A proline set between an arginine and a glutamate marks the binding site on the target, an N-acetyltransferase domain-containing protein. It lies in a loop, and the first and third helices of a 63-residue minibinder both reach it. Every structure and binding effect described here is a computational prediction, and nothing has been measured.

Target sequence: MLQMDWLSHHMDKCDLMAEWLYQEFSYEFTQQSLASWQHEFSAGQHDGRWKCLIATEQGQLLGGASLADNDLPDRPELGPWLACVYIAPEARRRGLAAQLIEGICTHAREAGFSTLYLHTHSQSHYYAKLGWEEVERFEAWGKEQCLMARRL

Starting binder sequence: RREAFLRLARERFRRFLRREYAKRGLPDEDAERLYEEVADRYPNDYDGFRAAFSAFRRELKAQ

Folding the sequences together gives this model.
């Protein structure tokens, strides 16, 4: 049975989720070890830096998406963020990313936020189809990034 | 969750101001006074605080 719930309720999945994010976004982690990131992501589930929604099926982690306090160090005035979006390869093309993203947007709207931000170097067309609008482009991590926003 | 993000946004604003004031040779106590003024103006208003932060960043970068 497919389930979606907060990672903070299933912390036995946290190190794996963090490892997937570390590998997928390796260009952002050049100054940080996996173990350090796993500790940070774990602590961040409780100190308010992230609220990660995960998908599981038959006890197997399939992916996640997070509401994050901060995701772009050079733009400390922006926030909150949709961040840390990843689906395991075997679970792709089932619409899980869209469901997780909508779950984050719904949670953020109910919490009283007006706007979410994200940045992406390769997925701007995907997010545009989900109602996100490009705000600007910028260089980070050796890649052209698209800053996008969604009204909640 | 909004209370947690507002607290974190305030911490980011405080650090931003201290760094920018230091770059300009301005006193840390002036950055702290500005931080307190803005934080007190938006005690429970994340969107208002974020908009103020953005405006101050734009103003400081224009100097």
């Amino acid at each position: 049975m497919l389930q979606m719930d907060w990672l903070s309720h299933h912390m036995d999945k946290c190190d794996l989720m963090a490892e997937w994010l570390y590998q997928e976004f390796s260009y952002e982690f050049t100054q940080q070890s996996l173990a350090s990131w796993q500790h940070e992501f774990s602590a961040g589930q409780h100190d308010g830096r992230w609220k990660c929604l995960i998908a599981t099926e038959q006890g197997q982690l399939l992916g996640g998406a997070s509401l994050a306090d901060n995701d772009l160090p050079d733009r400390p005035e922006l926030g909150p963020w949709l961040a840390c979006v990843y689906i395991a390869p075997e679970a792709r093309r089932r619409g899980l990313a869209a469901q997780l993203i909508e779950g984050i947007c719904t949670h953020a709207r109910e919490a009283g936020f007006s706007t979410l931000y994200l940045h992406t170097h390769s997925q701007s067309h995907y997010y545009a189809k989900l109602g996100w609008e490009e705000v600007e482009r910028f260089e980070a991590w050796g890649k052209e990034q698209c800053l996008m926003a969604r009204r909640l | 969750r909004r209370e947690a993000f507002l607290r974190l946004a305030r911490e980011r604003f405080r650090r931003f101001l201290r760094r920018e004031y230091a770059k300009r040779g301005l006193p840390d106590e002036d950055a702290e006074r500005l931080y307190e003024e803005v934080a007190d103006r938006y005690p429970n208003d994340y969107d208002g605080f974020r908009a103020a932060f953005s405006a101050f960043r734009r103003e400081l970068k224009a100097q």

Each variant carries one mutation in the parent sequence, meaning the best binder so far.

F53S changes helix 3 of the binder, where Phe53 rests against the target's Pro76 and Glu77. This variant is expected to be a much weaker binder. It has no reliably predicted placement on the target, which suggests that serine is too small and polar to replace the ring against this loop.

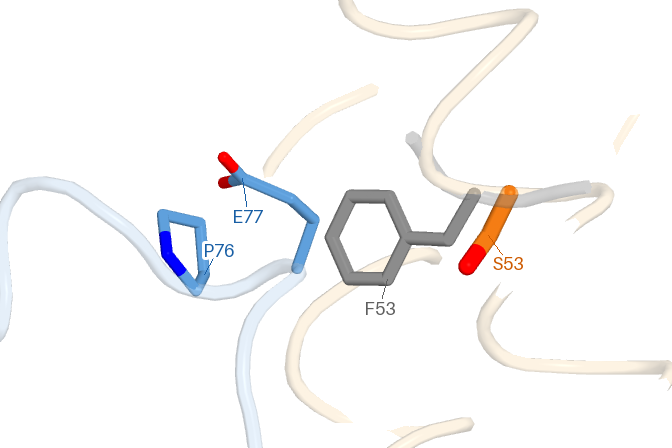
F53S laid onto the parent's pose, with the old side chain in gray, the new one in orange and target Pro76 and Glu77 in blue. Here and below, any dashes link polar atoms that lie close in one sampled model; the description keeps to bonds found in a majority of the models.

R1S replaces the binder's N-terminal arginine, which hydrogen-bonds to the backbone of target Gly48 and lies against target Lys51. A stronger binder is expected, and R1S enters the parent sequence. Ser1 makes no lasting contact with the target, so the gain probably comes from removing a positive side chain beside the lysine, a relief that outweighs the lost hydrogen bond.

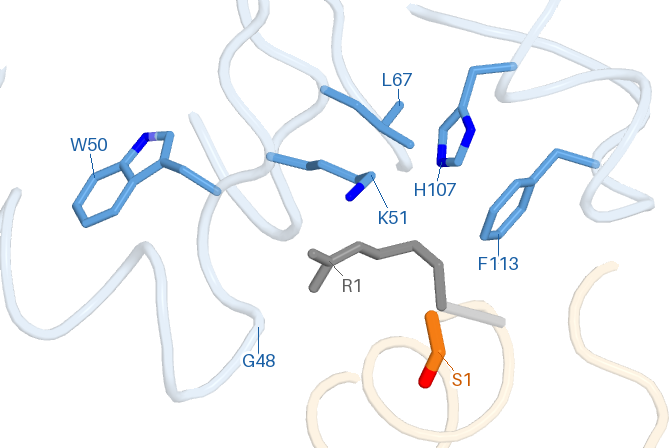
R1S, with target residues including Gly48, Trp50 and Lys51.

In helix 3, S54Y enlarges a serine that only grazes target Glu77. The variant is expected to be a weaker binder, even though Tyr54 now lies against target Glu77 and Leu78. The contacts do not explain the loss.

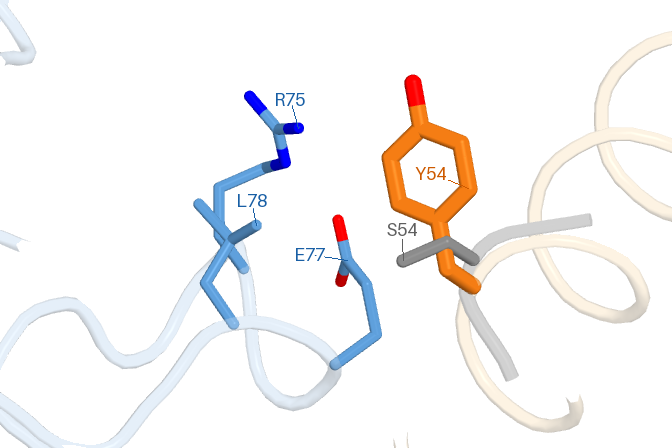
S54Y beside target Arg75, Glu77 and Leu78.

F53L puts leucine in place of the ring that covers target Pro76 and Glu77. The prediction is for a far weaker binder, with no dependable bound arrangement. Hydrophobic character alone seems insufficient here, perhaps because a flat aromatic face fits a proline ring better than a branched chain does.

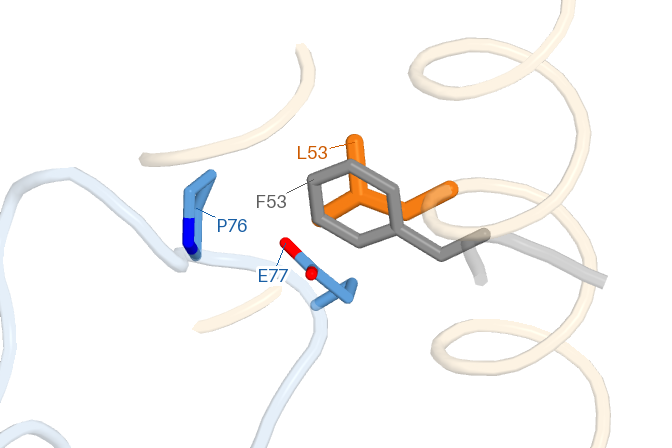
F53L with target Pro76 and Glu77.

L8P falls in helix 1, where Leu8 leans on the target's Arg49 and Asp69. It is expected to give a much weaker binder. Pro8 keeps only the Asp69 contact, while binder Arg2 and Arg50 pick up target Ala111 and Gly79, respectively. Proline has less reach than leucine and lacks the backbone NH used in helical hydrogen bonding, so both packing and helix probably suffer.

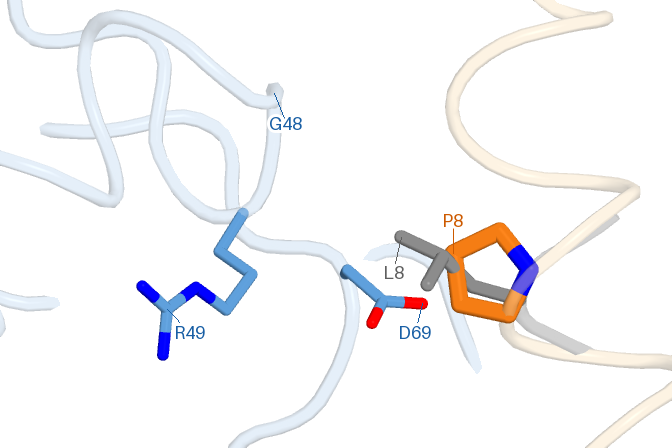
L8P near target Gly48, Arg49 and Asp69.

R57P removes a helix 3 arginine that touches target Arg75 and Glu77, facing a like charge in the first and forming a salt bridge with the second. This variant, too, is expected to be a much weaker binder, and its position on the target is uncertain. Distortion of the helix likely adds to the cost of losing the side chain.

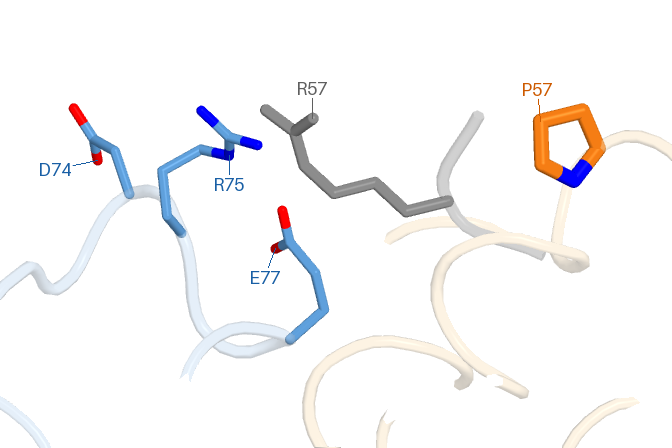
R57P laid onto the parent's pose, with target Asp74, Arg75 and Glu77.

R2L alters the start of helix 1, where Arg2 hydrogen-bonds to the backbone of target Ala111 and contacts target Gly112 and Phe113. Predicted binding is about the same, and the parent sequence keeps arginine. Leu2 drops the hydrogen bond but preserves both packing contacts, suggesting that the charged tip contributes little.

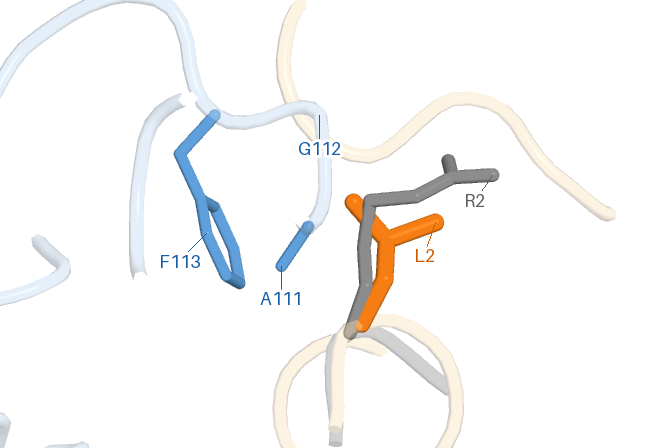
R2L next to target Ala111, Gly112 and Phe113.

R50H shortens a helix 3 residue that lies along target Leu78 and Tyr117 and hydrogen-bonds to the latter. The result is expected to be a weaker binder. His50 stays on Leu78 and bonds to the backbone of target Glu77, but no longer reaches Tyr117. Histidine probably cannot match arginine's length and its several hydrogen-bond donors.

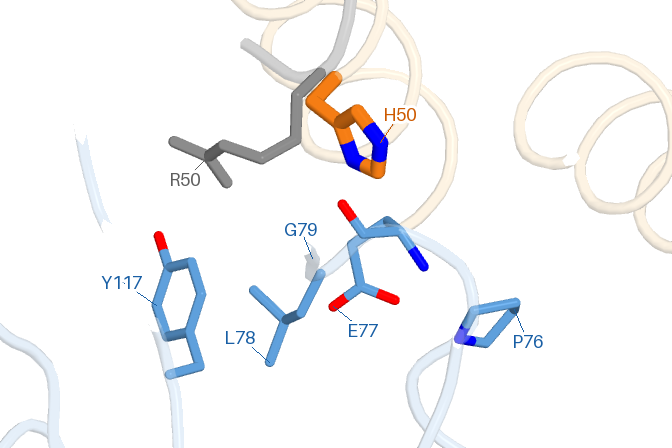
R50H with target residues including Glu77, Leu78 and Tyr117.

D47E lengthens the binder's Asp47, a helix 3 residue hydrogen-bonded to target Ser114. The variant is expected to bind about as well as the parent sequence and is not kept. Glu47 touches Ser114 and bonds to its backbone, so either acid appears able to serve this partner.

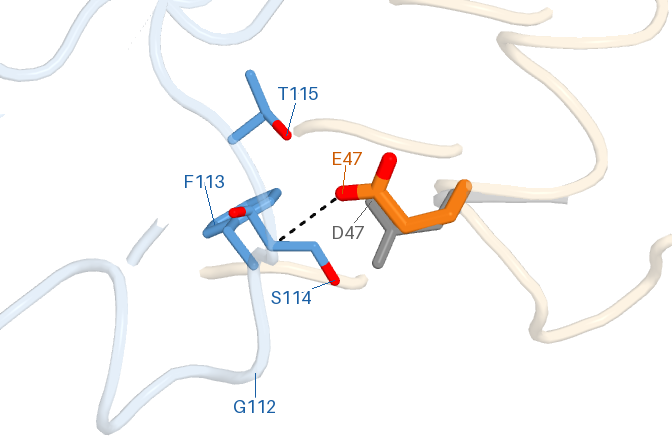
D47E beside target Gly112, Phe113, Ser114 and Thr115.

F5N replaces a helix 1 phenylalanine nestled among the target's Leu67, Ala68, Asp69, Pro80 and Phe113. A far weaker binder is expected. Asn5 reaches only Phe113, and although binder Leu8 gains target Gly48, binder Arg50 loses its packing against target Tyr117. A small polar amide likely leaves this largely nonpolar pocket unfilled.

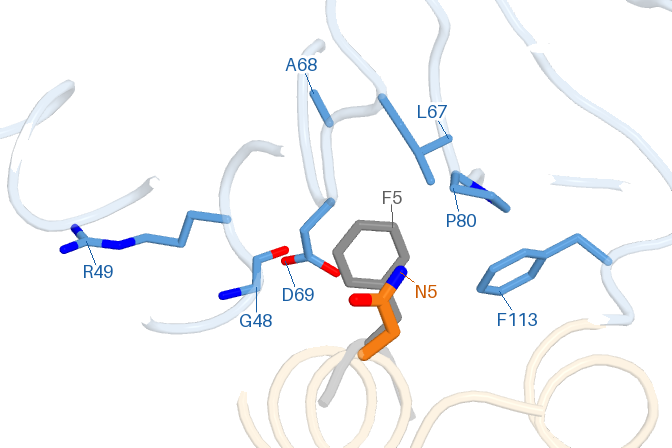
F5N among target residues including Leu67, Ala68, Asp69, Pro80 and Phe113.

E11D trims a helix 1 glutamate that has no persistent contact with the target. Expected binding is essentially unchanged, and Glu11 stays. Asp11 is equally uninvolved and carries the same charge, which probably explains the tolerance.

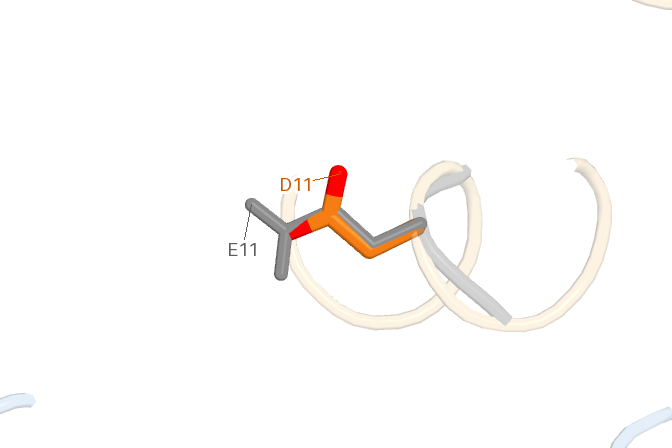
E11D, with no target residue near enough to be drawn.

F53I substitutes isoleucine for the phenylalanine on target Pro76 and Glu77. This is expected to be a much weaker binder. Ile53 still touches both residues, but the surrounding contacts shift: binder Arg12 lets go of Pro76, and binder Tyr46 loses its hydrogen bond to the backbone of target Gly79. New contacts from binder Phe16 and Arg50 to Pro76, and from binder Arg2 to target Gly112, apparently do not compensate. Taken together, serine, leucine and isoleucine suggest that seating this loop depends on the shape of the aromatic ring.

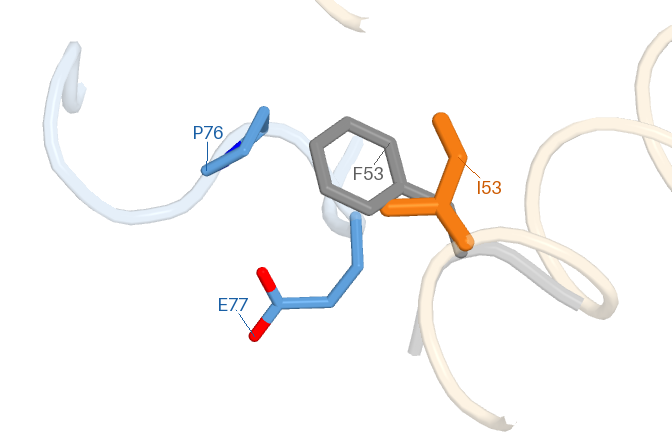
F53I against target Pro76 and Glu77.

R57K exchanges one basic residue for another where Arg57 pairs with target Glu77 and sits close to target Arg75. A binder of similar strength is expected, so the parent sequence stands. Lys57 retains both the salt bridge and the nearby like charge, which may be why little changes. Its new hydrogen bond to the backbone of target Asp74 brings no evident benefit, nor do added contacts from binder Arg50 and Ser54 to the same loop.

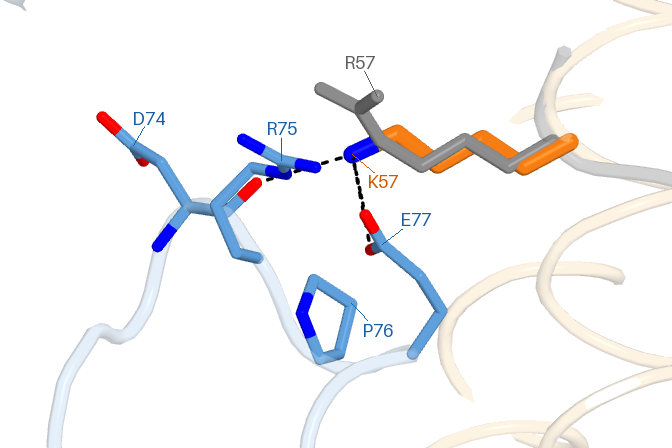
R57K alongside target Asp74, Arg75, Pro76 and Glu77.

R57Y puts a neutral aromatic residue in place of that same arginine next to target Arg75 and Glu77. The variant is expected to be a stronger binder and becomes the parent sequence, now carrying R1S and R57Y. Tyr57 spreads across target Arg75, Pro76 and Glu77 and hydrogen-bonds to the backbone of Asp74. Binder Arg50 also gains a bond to the Glu77 backbone and a contact with target Gly79. Broader packing without charge repulsion seems to be worth more than the salt bridge.

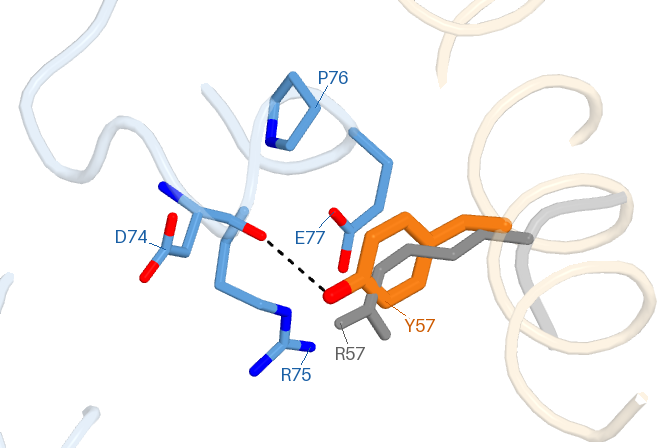
R57Y alongside target Asp74, Arg75, Pro76 and Glu77.

Y57A cuts back the new tyrosine, which spans the target loop from Asp74 to Glu77. The expectation is a weaker binder. Ala57 touches only Glu77, and binder Lys61 now comes near the like-charged target Arg75. This suggests that tyrosine helps through its own contacts as well as by being uncharged.

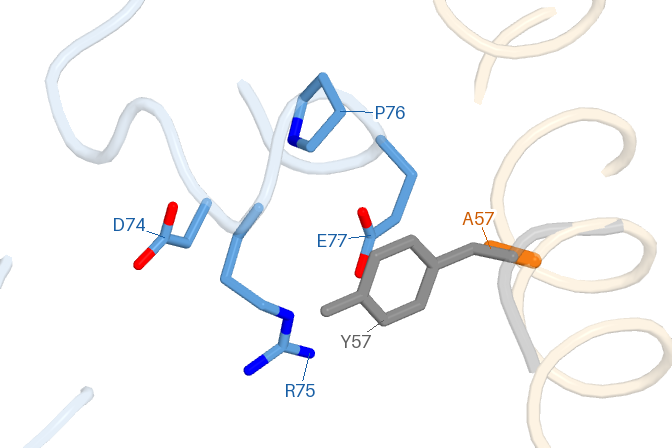
Y57A with target Asp74, Arg75, Pro76 and Glu77.

A9E introduces an acid in helix 1, where Ala9 just brushes target Asp69. It is expected to make a much weaker binder, and no trustworthy complex emerges. Glutamate plausibly crowds a tight space while bringing negative charge up to Asp69. A residue with little contact can still need to be small.

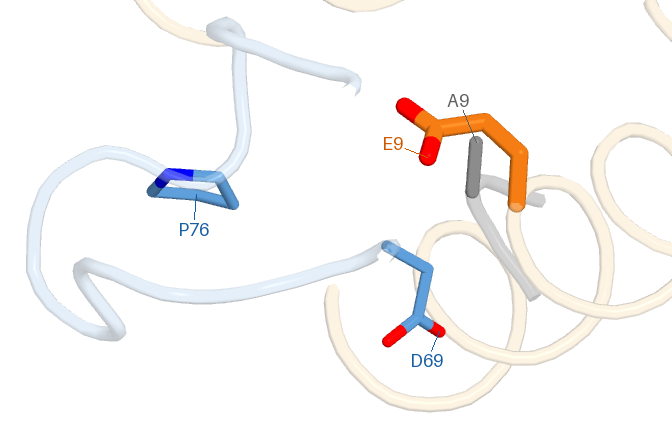
A9E near target Asp69 and Pro76.

R12Q neutralizes a helix 1 arginine that forms a salt bridge with target Asp69, touches Asn70 and Pro76, and hydrogen-bonds to the Pro76 backbone. This variant is expected to be a weaker binder. Gln12 only skims those residues, and binder Arg50 moves from target Tyr117 toward Pro76, Glu77 and Leu78. Glutamine likely lacks both the charge and the reach to hold Asp69 and the loop at once.

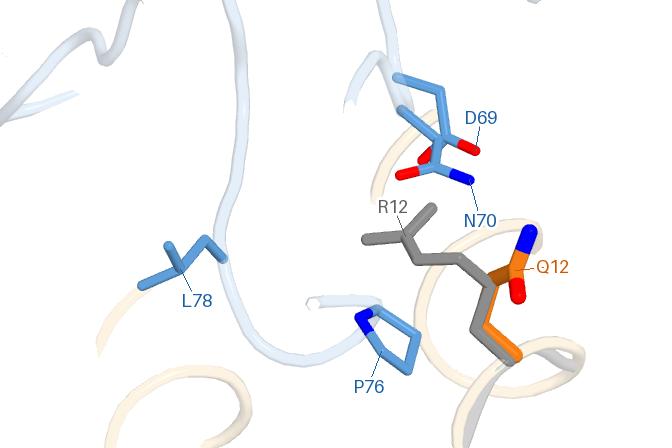
R12Q with target Asp69, Asn70, Pro76 and Leu78.

A4L enlarges a helix 1 alanine that makes no consistent contact with the target. The result is expected to be a stronger binder, and A4L joins the parent sequence. Leu4 settles against target Gly48, probably extending the packed surface over a glycine's accessible backbone. Other shifts may also count: binder Arg50 leaves target Tyr117 and gains bonds to the backbones of Asp69 and Pro76, while binder Arg12 loses its bond to Pro76.

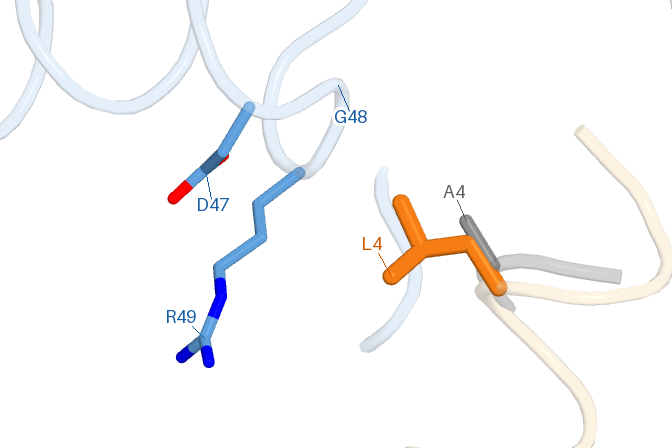
A4L beside target Asp47, Gly48 and Arg49.

Y46I replaces a helix 3 tyrosine that rests on target Gly79, Pro80 and Phe113 and hydrogen-bonds to the Gly79 backbone. A much weaker binder is expected. Ile46 holds only Phe113. Binder Arg12 regains its bond to target Pro76, and binder Arg50 trades several backbone bonds for one to Gly79 and a salt bridge with target Asp69. These adjustments apparently cannot replace a side chain that supplies both a broad ring and a hydroxyl.

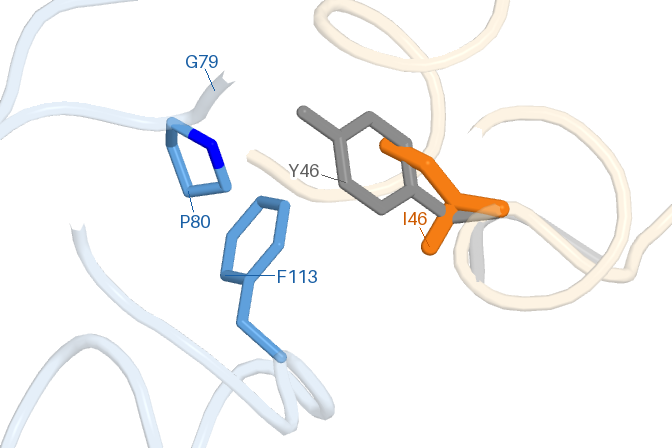
Y46I with target Gly79, Pro80 and Phe113.

The best design of the series carries R1S, A4L and R57Y. It is expected to be a much stronger binder than the starting sequence, and its interface is predicted with confidence.

Final binder sequence: SRELFLRLARERFRRFLRREYAKRGLPDEDAERLYEEVADRYPNDYDGFRAAFSAFYRELKAQ

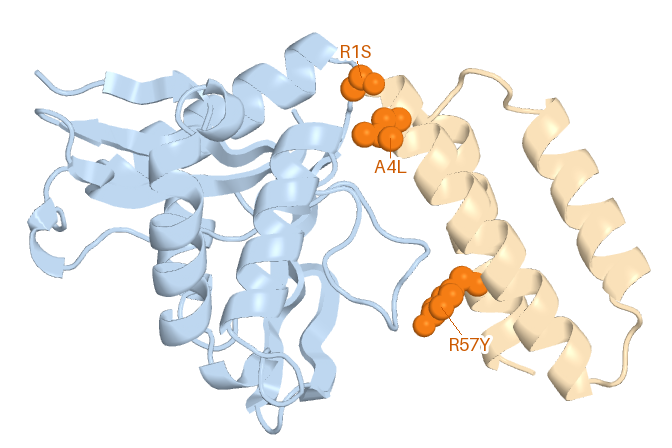
The whole final complex, with the target in pale blue, the binder in pale orange and the side chains changed by R1S, A4L and R57Y as orange spheres.

Against this target, the predictions favor a binder built around aromatic side chains. Phe5 fills the pocket lined by target Leu67, Pro80 and Phe113, Tyr46 covers target Gly79 and Pro80, and Phe53 sits on target Pro76 and Glu77, where even leucine and isoleucine are poor substitutes. Long arginines are preferred at binder positions 12 and 50, the first pairing with target Asp69 and the second hydrogen-bonding to the target's backbone.

At the edges, the predictions favor leucine at binder position 4 against target Gly48, tyrosine at 57 along the loop around target Pro76, and a small neutral residue at 1. Binder positions 2, 11 and 47 tolerate the mutations tried. The features they disfavor are positive side chains beside target Lys51 or Arg75, proline within the contacting helices, a bulky ring at binder position 54, and a larger, acidic residue at binder position 9 next to target Asp69.